The binder covers a mixed surface on Vibrio 50S ribosomal protein L7ae: an exposed strand edge, a hydrophobic patch beside a helix, and a rim of largely polar loops. Both the structures and the changes in binding described here are computational predictions, unconfirmed by experiment.

The target sequence: MQIQTQTRPYSRFNVLAQPTVPMNVSDQLLQKLANLSAQNQWILFTAECPRPDFAQLTASNIRCQNVIQMKASQTMTEMEIVMKAIRSGNAAAVVASDQIDLINQSLLSDLAREYGCEVFFVEGRAHKYH

The starting minibinder, 89 residues long: GKKKIFRFSTIPIYLFPYKKNGGKKPSLGMYIYKDESEEESEEELEERVKNLANLIYALLYDEDEEYNEEEFEEIYSYLLKFFRKKKKQ

A model of the two together, with the target as the first chain:
Amino acid sequence: MQIQTQTRPYSRFNVLAQPTVPMNVSDQLLQKLANLSAQNQWILFTAECPRPDFAQLTASNIRCQNVIQMKASQTMTEMEIVMKAIRSGNAAAVVASDQIDLINQSLLSDLAREYGCEVFFVEGRAHKYH
Amino acid sequence: GKKKIFRFSTIPIYLFPYKKNGGKKPSLGMYIYKDESEEESEEELEERVKNLANLIYALLYDEDEEYNEEEFEEIYSYLLKFFRKKKKQ
Repeated sequence: MQIQTQTRPYSRFNVLAQPTVPMNVSDQLLQKLANLSAQNQWILFTAECPRPDFAQLTASNIRCQNVIQMKASQTMTEMEIVMKAIRSGNAAAVVASDQIDLINQSLLSDLAREYGCEVFFVEGRAHKYH
Repeated sequence: GKKKIFRFSTIPIYLFPYKKNGGKKPSLGMYIYKDESEEESEEELEERVKNLANLIYALLYDEDEEYNEEEFEEIYSYLLKFFRKKKKQ
């Protein structure tokens, strides 16, 4: 086994909250996330999702400390990330973008049900405008 | 105690499973939210960090690869240091 010991262990910065806008999602989705965030498990957002709006999450009683958003991967597609997260058994929910087509969304929903994970699909970032 | 402060934090997790990427560095990063007002026992913290380490491990390795306890322990230790450092302010 080879382990690189040369890592940048952290970036020390006090980052002011970036301006965000509320995600265009239903109140039912937010309520489900709130219930799931109370569990001692993680809610994973893919990089293709909008950056979660802190005000929206807290107003909906979502425990933000259990929320994680991935940065874009150079080696894995969004679909691969979602499948791996579901199969891990360590995410209460995975929130992915609607850039994943409807057939694959259905397959991911079936996979999530098998592994006891919730998967949600939200409007993704508007990447075609730069 | 100090007043509750919500901040966005980034954990630059660069975990380097040379086998998966043929020796290339994986670029796996994430944003997390920090909440210093959370009352959490050491056992709860360790469980939460362990769950995150398992999730990260699953993102880095395929299911059909042999489990690598040393890599998991490195991920877990790295994350645990990060979360404990934030509790000691």

The binder's second strand pairs with the backbone of target Q69 and K71, while its first helix lies across target W42, L44 and A85. Each round makes its swaps in the current lead, the best binder so far.

## Round 1: F6, E38, E74

What do F6->L, E38->R and E74->L do? F6 rests on target F54, loop residue E38 forms a salt bridge with target R63, and E74 has no steady partner.

Predicted affinity holds level, and the swaps are dropped. L6 still meets target F54, while R38 puts a positive charge beside target R63, suggesting that this salt bridge is dispensable.

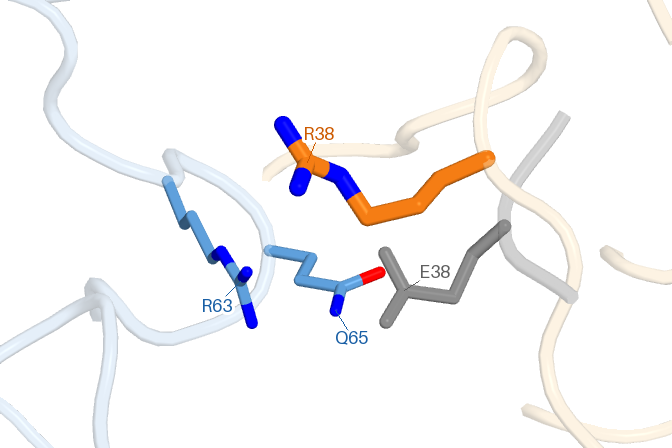
E38->R beside target R63 and Q65, with the old side chain gray, the new one orange and target residues blue. Only one of the repeated predictions is pictured each time, with dashes for its possible hydrogen bonds; the description keeps to bonds found in a majority of the models.

## Round 2: F6, Y14, L55

How about F6->L, Y14->M and L55->Y? F6 touches target F54, Y14 has no lasting contact, and helix residue L55 sits against target L44 and A85.

This variant is predicted to bind worse. Y55 adds target I68, but binder L59 loses target A85. The ring may crowd the helix, though Y14->M could also contribute.

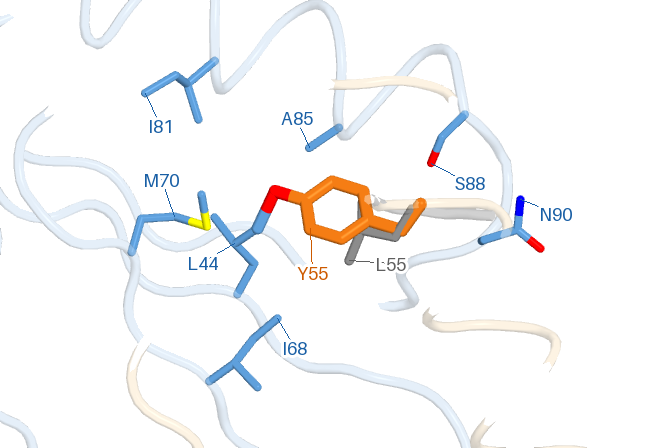
L55->Y among target L44, I68, A85 and their neighbors.

## Round 3: P12, F16, A58

What follows from P12->N, F16->L and A58->T? P12 grazes target S11, F16 has no regular partner, and A58 lies against target S88.

The model sees little difference, so the current lead stays. In a shifted pose, N12 hydrogen-bonds to target K71, L16 reaches target Q2, and T58 keeps its partner. The added contacts bring no evident benefit.

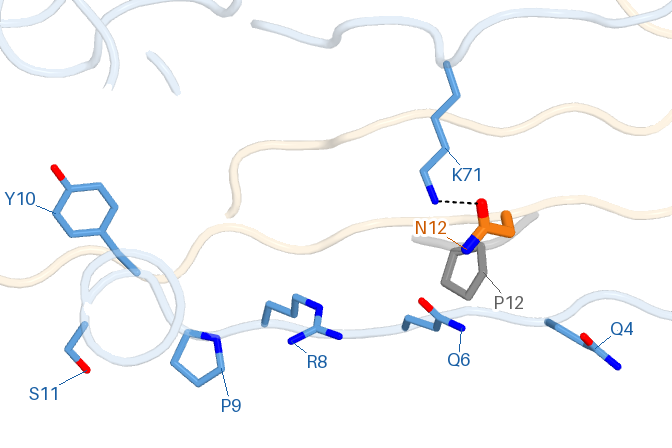
P12->N with nearby target residues, including S11 and K71.

## Round 4: E38, L55, A58

Where do E38->D, L55->F and A58->D take the design? E38 pairs with target R63, L55 contacts target L44 and A85, and A58 meets target S88.

Predicted affinity falls sharply. The pose shifts, the shorter D38 loses its contacts, and F55 adds target I68. D58 gains a backbone hydrogen bond to target K84, but a carboxylate and a bulky ring may be too much for this helix face.

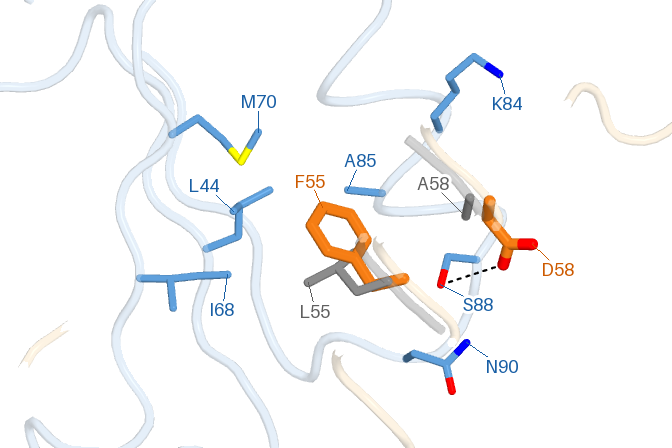
L55->F and A58->D near target L44, I68, K84, A85 and S88.

## Round 5: Y31, E63, E71

What happens with Y31->W, E63->R and E71->K? Strand residue Y31 lies against target R51 and K71, E63 leans on target R87, and E71 makes no stable contact.

The variant performs much like the current lead in silico and is set aside. W31 trades target R51 for V15 and keeps its backbone bond to target Q69, which may matter more. R63 hydrogen-bonds to target Y115, perhaps offsetting repulsion from target R87.

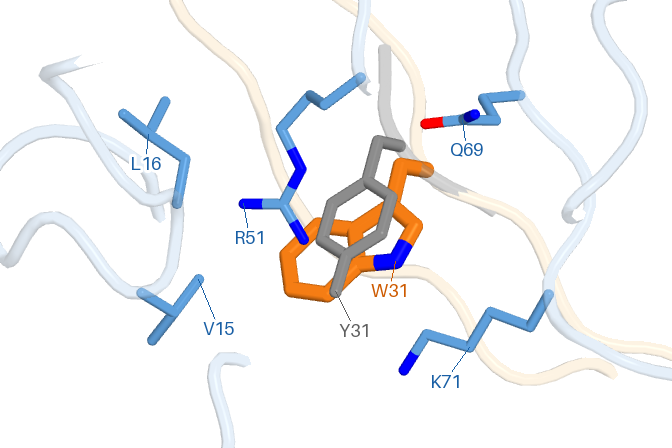
Y31->W with target V15, R51, Q69 and K71.

## Round 6: F16, L28, L52

How do F16->Q, L28->M and L52->T fare? F16 has no steady partner, L28 touches target M70, and L52 rests on target W42.

By the model, this design is far less likely to bind. M28 keeps its partner and T52 hydrogen-bonds to target W42, but the pose shifts and binder R48 loses its bonds to target W42 and Q65. A small polar residue probably covers the tryptophan poorly.

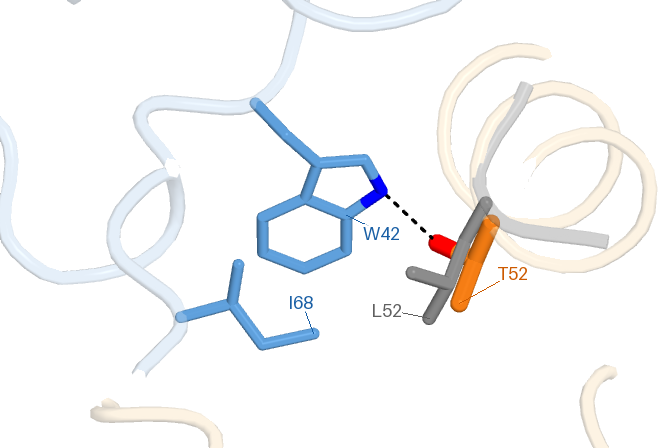
L52->T beside target W42 and I68.

## Round 7: F8, N51, E63

What comes of F8->Y, N51->H and E63->A? F8 contacts target A17 and F54, N51 brushes target N40, W42 and N90, and E63 meets target R87.

Predicted binding is essentially unchanged, and the current lead stands. Y8 touches target F54 and C64, H51 hydrogen-bonds to target N90, and A63 loses contact. Gains and losses may cancel.

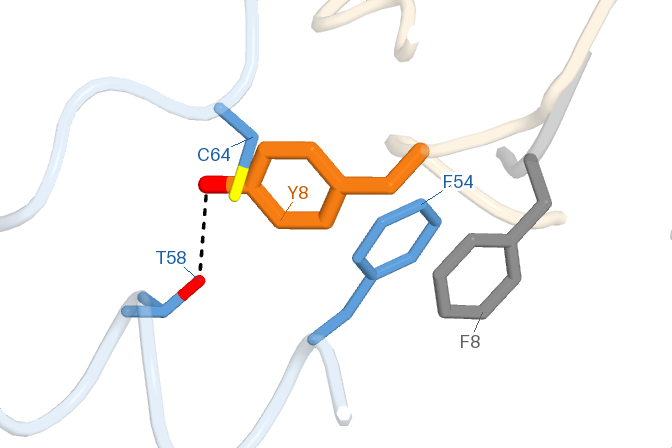
F8->Y near target F54, T58 and C64, with the old binder overlaid on the new pose.

## Round 8: N54, L55, E63

What about N54->L, L55->V and E63->R? N54 sits on target N90, L55 on target L44 and A85, and E63 on target R87.

The result is a near tie in silico, so nothing is kept. L54 retains its partner, R63 again bonds to target Y115, and V55 moves to target N90 and A91. A smaller branched side chain seems acceptable at 55.

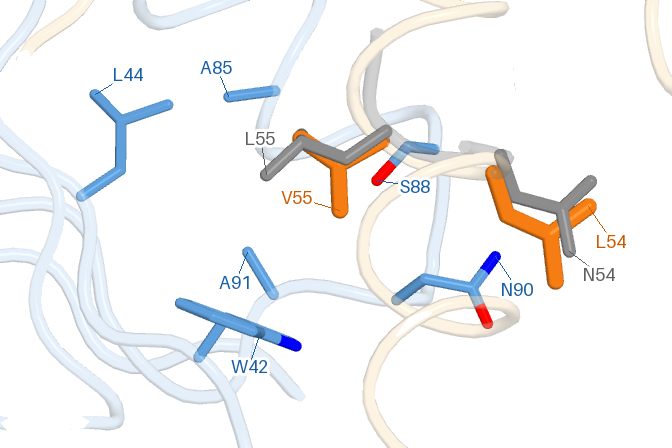
L55->V and N54->L near target L44, A85, N90 and A91.

## Round 9: F8, S9, L55

What do F8->R, S9->E and L55->I bring? F8 touches target A17 and F54, S9 has no lasting contact, and L55 meets target L44 and A85.

Predicted affinity rises, and this becomes the current lead. I55 settles against target W42, N90 and A91, while E9 takes over target F54 and R8 only skims the target. The shifted pose also brings binder Y14 onto target K71. Isoleucine may fit this patch more snugly, but no swap can be credited alone.

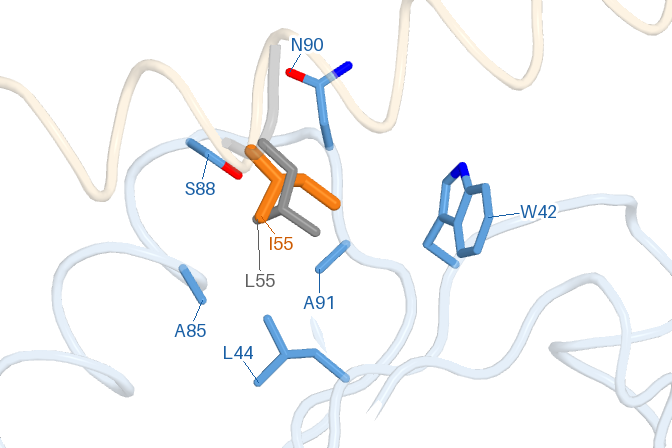
L55->I among target W42, L44, A85, N90 and A91.

## Round 10: R8, M30, I55

How does the design respond to R8->E, M30->E and I55->Q? R8 grazes target Y10, S11 and R12, M30 covers target M70, and I55 contacts target W42, N90 and A91.

It is predicted to bind much worse. No reliable pose emerges, so the new contacts are unknown. Making two hydrophobic interface residues polar is a plausible cause.

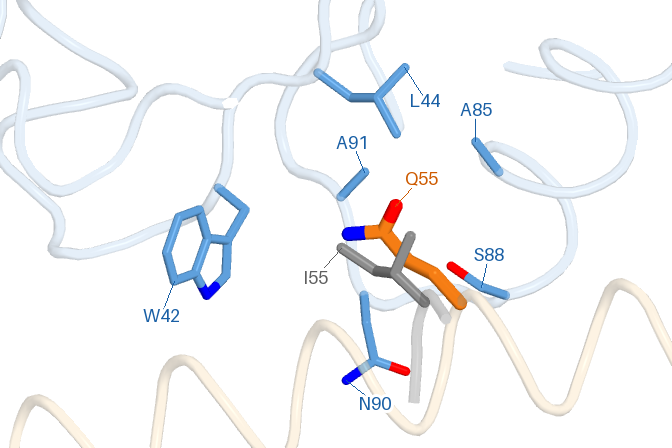
I55->Q overlaid on the earlier pose, near target W42, N90 and A91.

## Round 11: R48, A58, F82

What is the effect of R48->E, A58->I and F82->L? R48 lies along target N40, W42 and Q65, bonding to the last two. A58 touches target S88, and F82 target T5.

The trio is predicted to diminish binding. E48 exchanges the bond to target Q65 for one to N66, I58 adds target K84, and L82 loses contact. Glutamate likely lacks arginine's reach, and the larger I58 may help displace the binder.

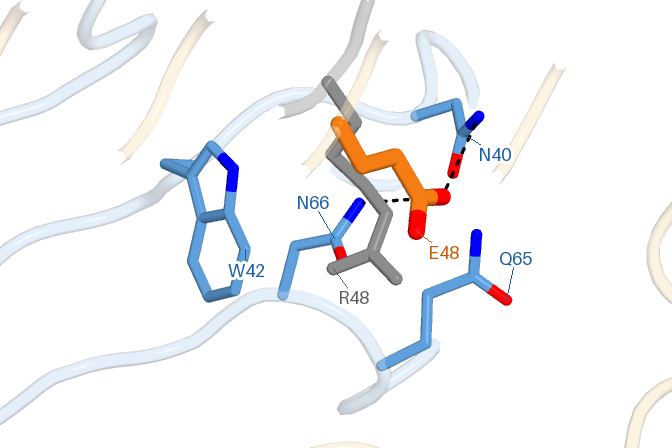
R48->E beside target N40, W42, Q65 and N66.

## Round 12: E40, I55, E63

What changes with E40->Q, I55->E and E63->Q? E40 and E63 only brush the target, while I55 sits against target W42, N90 and A91.

The variant underperforms in silico. Q63 rests on target R87, but E55 makes only glancing contacts, probably because a charge is costly to bury here.

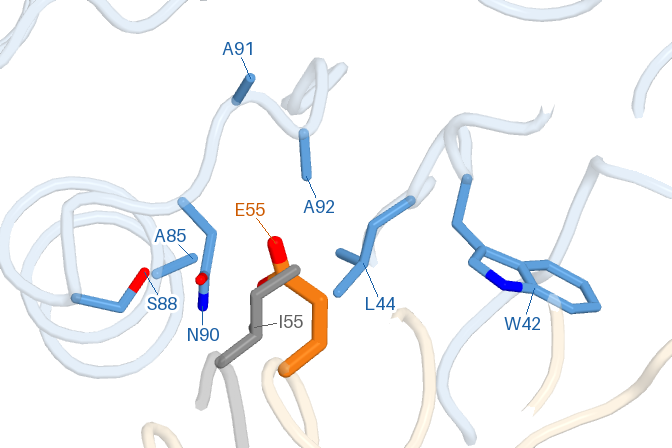
I55->E with target W42, A85, S88, N90 and A91.

## Round 13: Y14, I32, E71

How do Y14->D, I32->L and E71->F play out? The old residues touch target K71, I68 and M1, respectively.

Predicted affinity falls. L32 keeps target I68, but D14 and F71 have no steady partners in the shifted pose. Aspartate may be too short to replace a ring lying against the target's lysine, despite its opposite charge.

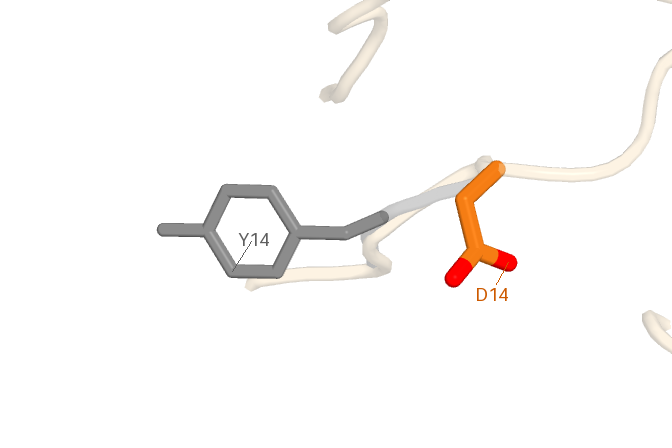
Y14->D, with the old binder overlaid on the new pose and no target residue close enough to draw.

## Round 14: G29, R48, L52

What do G29->K, R48->E and L52->P do together? G29 pairs with the backbone of target K71, R48 bonds to target W42 and Q65, and L52 covers target W42 and I68.

Binding becomes far less likely, by the model, and no dependable pose is found. Proline may disrupt the helix, and lysine may crowd the strand pairing, but there are no contacts to check this against.

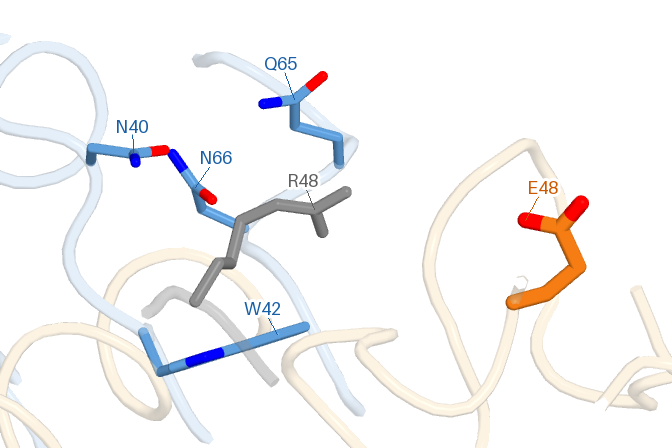
R48->E overlaid on the earlier pose, near target N40, W42, Q65 and N66.

## Round 15: L28, E38, E63

Where do L28->D, E38->K and E63->I leave things? L28 rests on target M70, E38 pairs with target R63, and E63 skims target R87 and Y115.

The design is predicted to bind worse. It adopts a different pose, with neither D28 nor K38 in steady contact. Since a charge reversal at 38 is tolerated in round 1, losing hydrophobic cover on target M70 is the likelier cause.

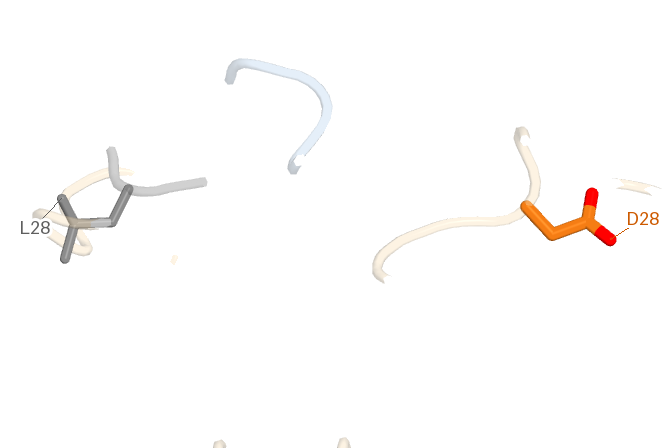
L28->D, with the old binder overlaid on the new pose and no target residue within drawing range.

## Round 16: Y33, K34, N54

What results from Y33->F, K34->Y and N54->H? Y33 hydrogen-bonds to the backbone of target P52 and touches target F54, L57, C64 and V67. K34 has no regular partner, and N54 meets target N90.

This variant outperforms the current lead in silico and replaces it. F33 gives up the hydrogen bond and nestles among target R51, P52, F54, C64, V67, I68 and Q69. Y34 grazes target F54, and H54 stays on target N90. Shedding the hydroxyl may let the ring seat better, though the other swaps could contribute.

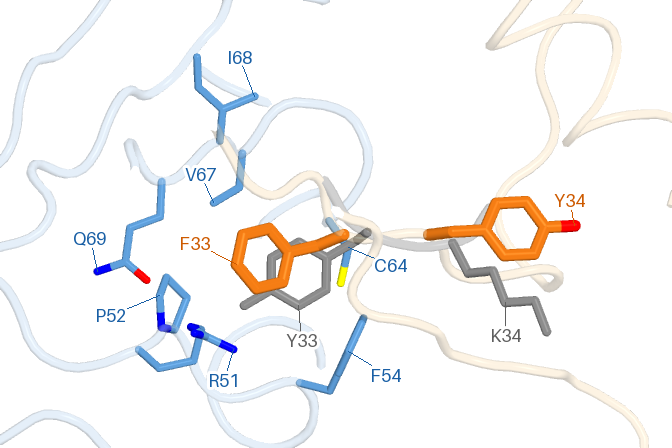
Y33->F and K34->Y with target R51, P52, F54, C64, V67, I68 and Q69.

## Round 17: T10, I13, M30

How about T10->I, I13->V and M30->I? T10 brushes target R51 and F54, I13 has no stable contact, and M30 covers target M70.

Predicted affinity hardly moves, and the swaps are dropped. I10 touches target Y10, R51 and F54 and gains a backbone hydrogen bond, to no clear advantage. I30 still covers target M70, suggesting that another hydrophobic residue can serve there.

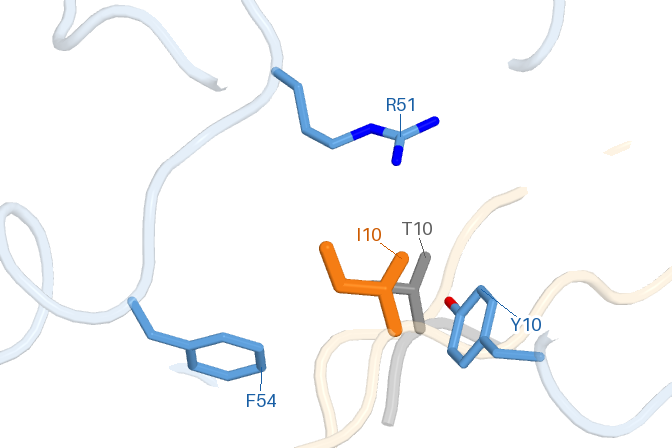
T10->I beside target Y10, R51 and F54.

## What this target wants

The best design comes from round 16. It carries F8->R, S9->E, Y33->F, K34->Y, N54->H and L55->I, has a confidently modelled interface, and is predicted to bind better than the start.

Its sequence: GKKKIFRRETIPIYLFPYKKNGGKKPSLGMYIFYDESEEESEEELEERVKNLAHIIYALLYDEDEEYNEEEFEEIYSYLLKFFRKKKKQ

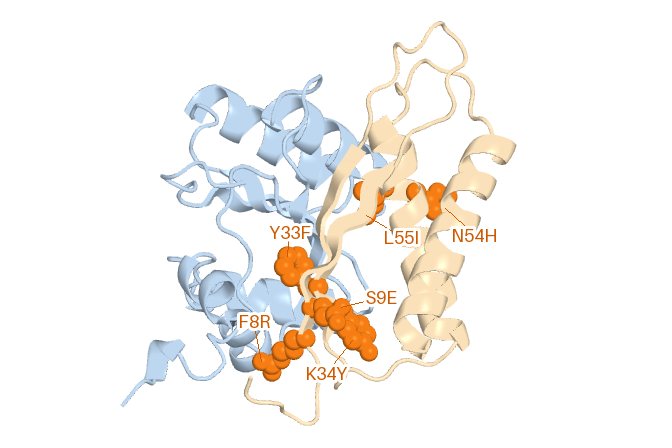
The final complex, with the target pale blue, the binder pale orange and side chains that differ from the start as orange spheres.

Because swaps come in groups, lessons about single positions are inferences. Along the binder's second strand, the predictions favor backbone pairing through 29 and 31, hydrophobic residues at 28 and 30 over target M70, and phenylalanine at 33 near target F54 and V67. Leucine is the safest choice at 28, as is tyrosine at 14 on the first strand.

On the binder's first helix, they favor arginine at 48, leucine at 52 against target W42, a compact branched hydrophobe such as isoleucine at 55, and a small neutral residue at 58. Loop positions 38 and 63 appear more forgiving. The predictions argue against aromatic or polar side chains at 55, threonine or proline at 52, and acidic residues at 14, 28, 30, 48 or 58.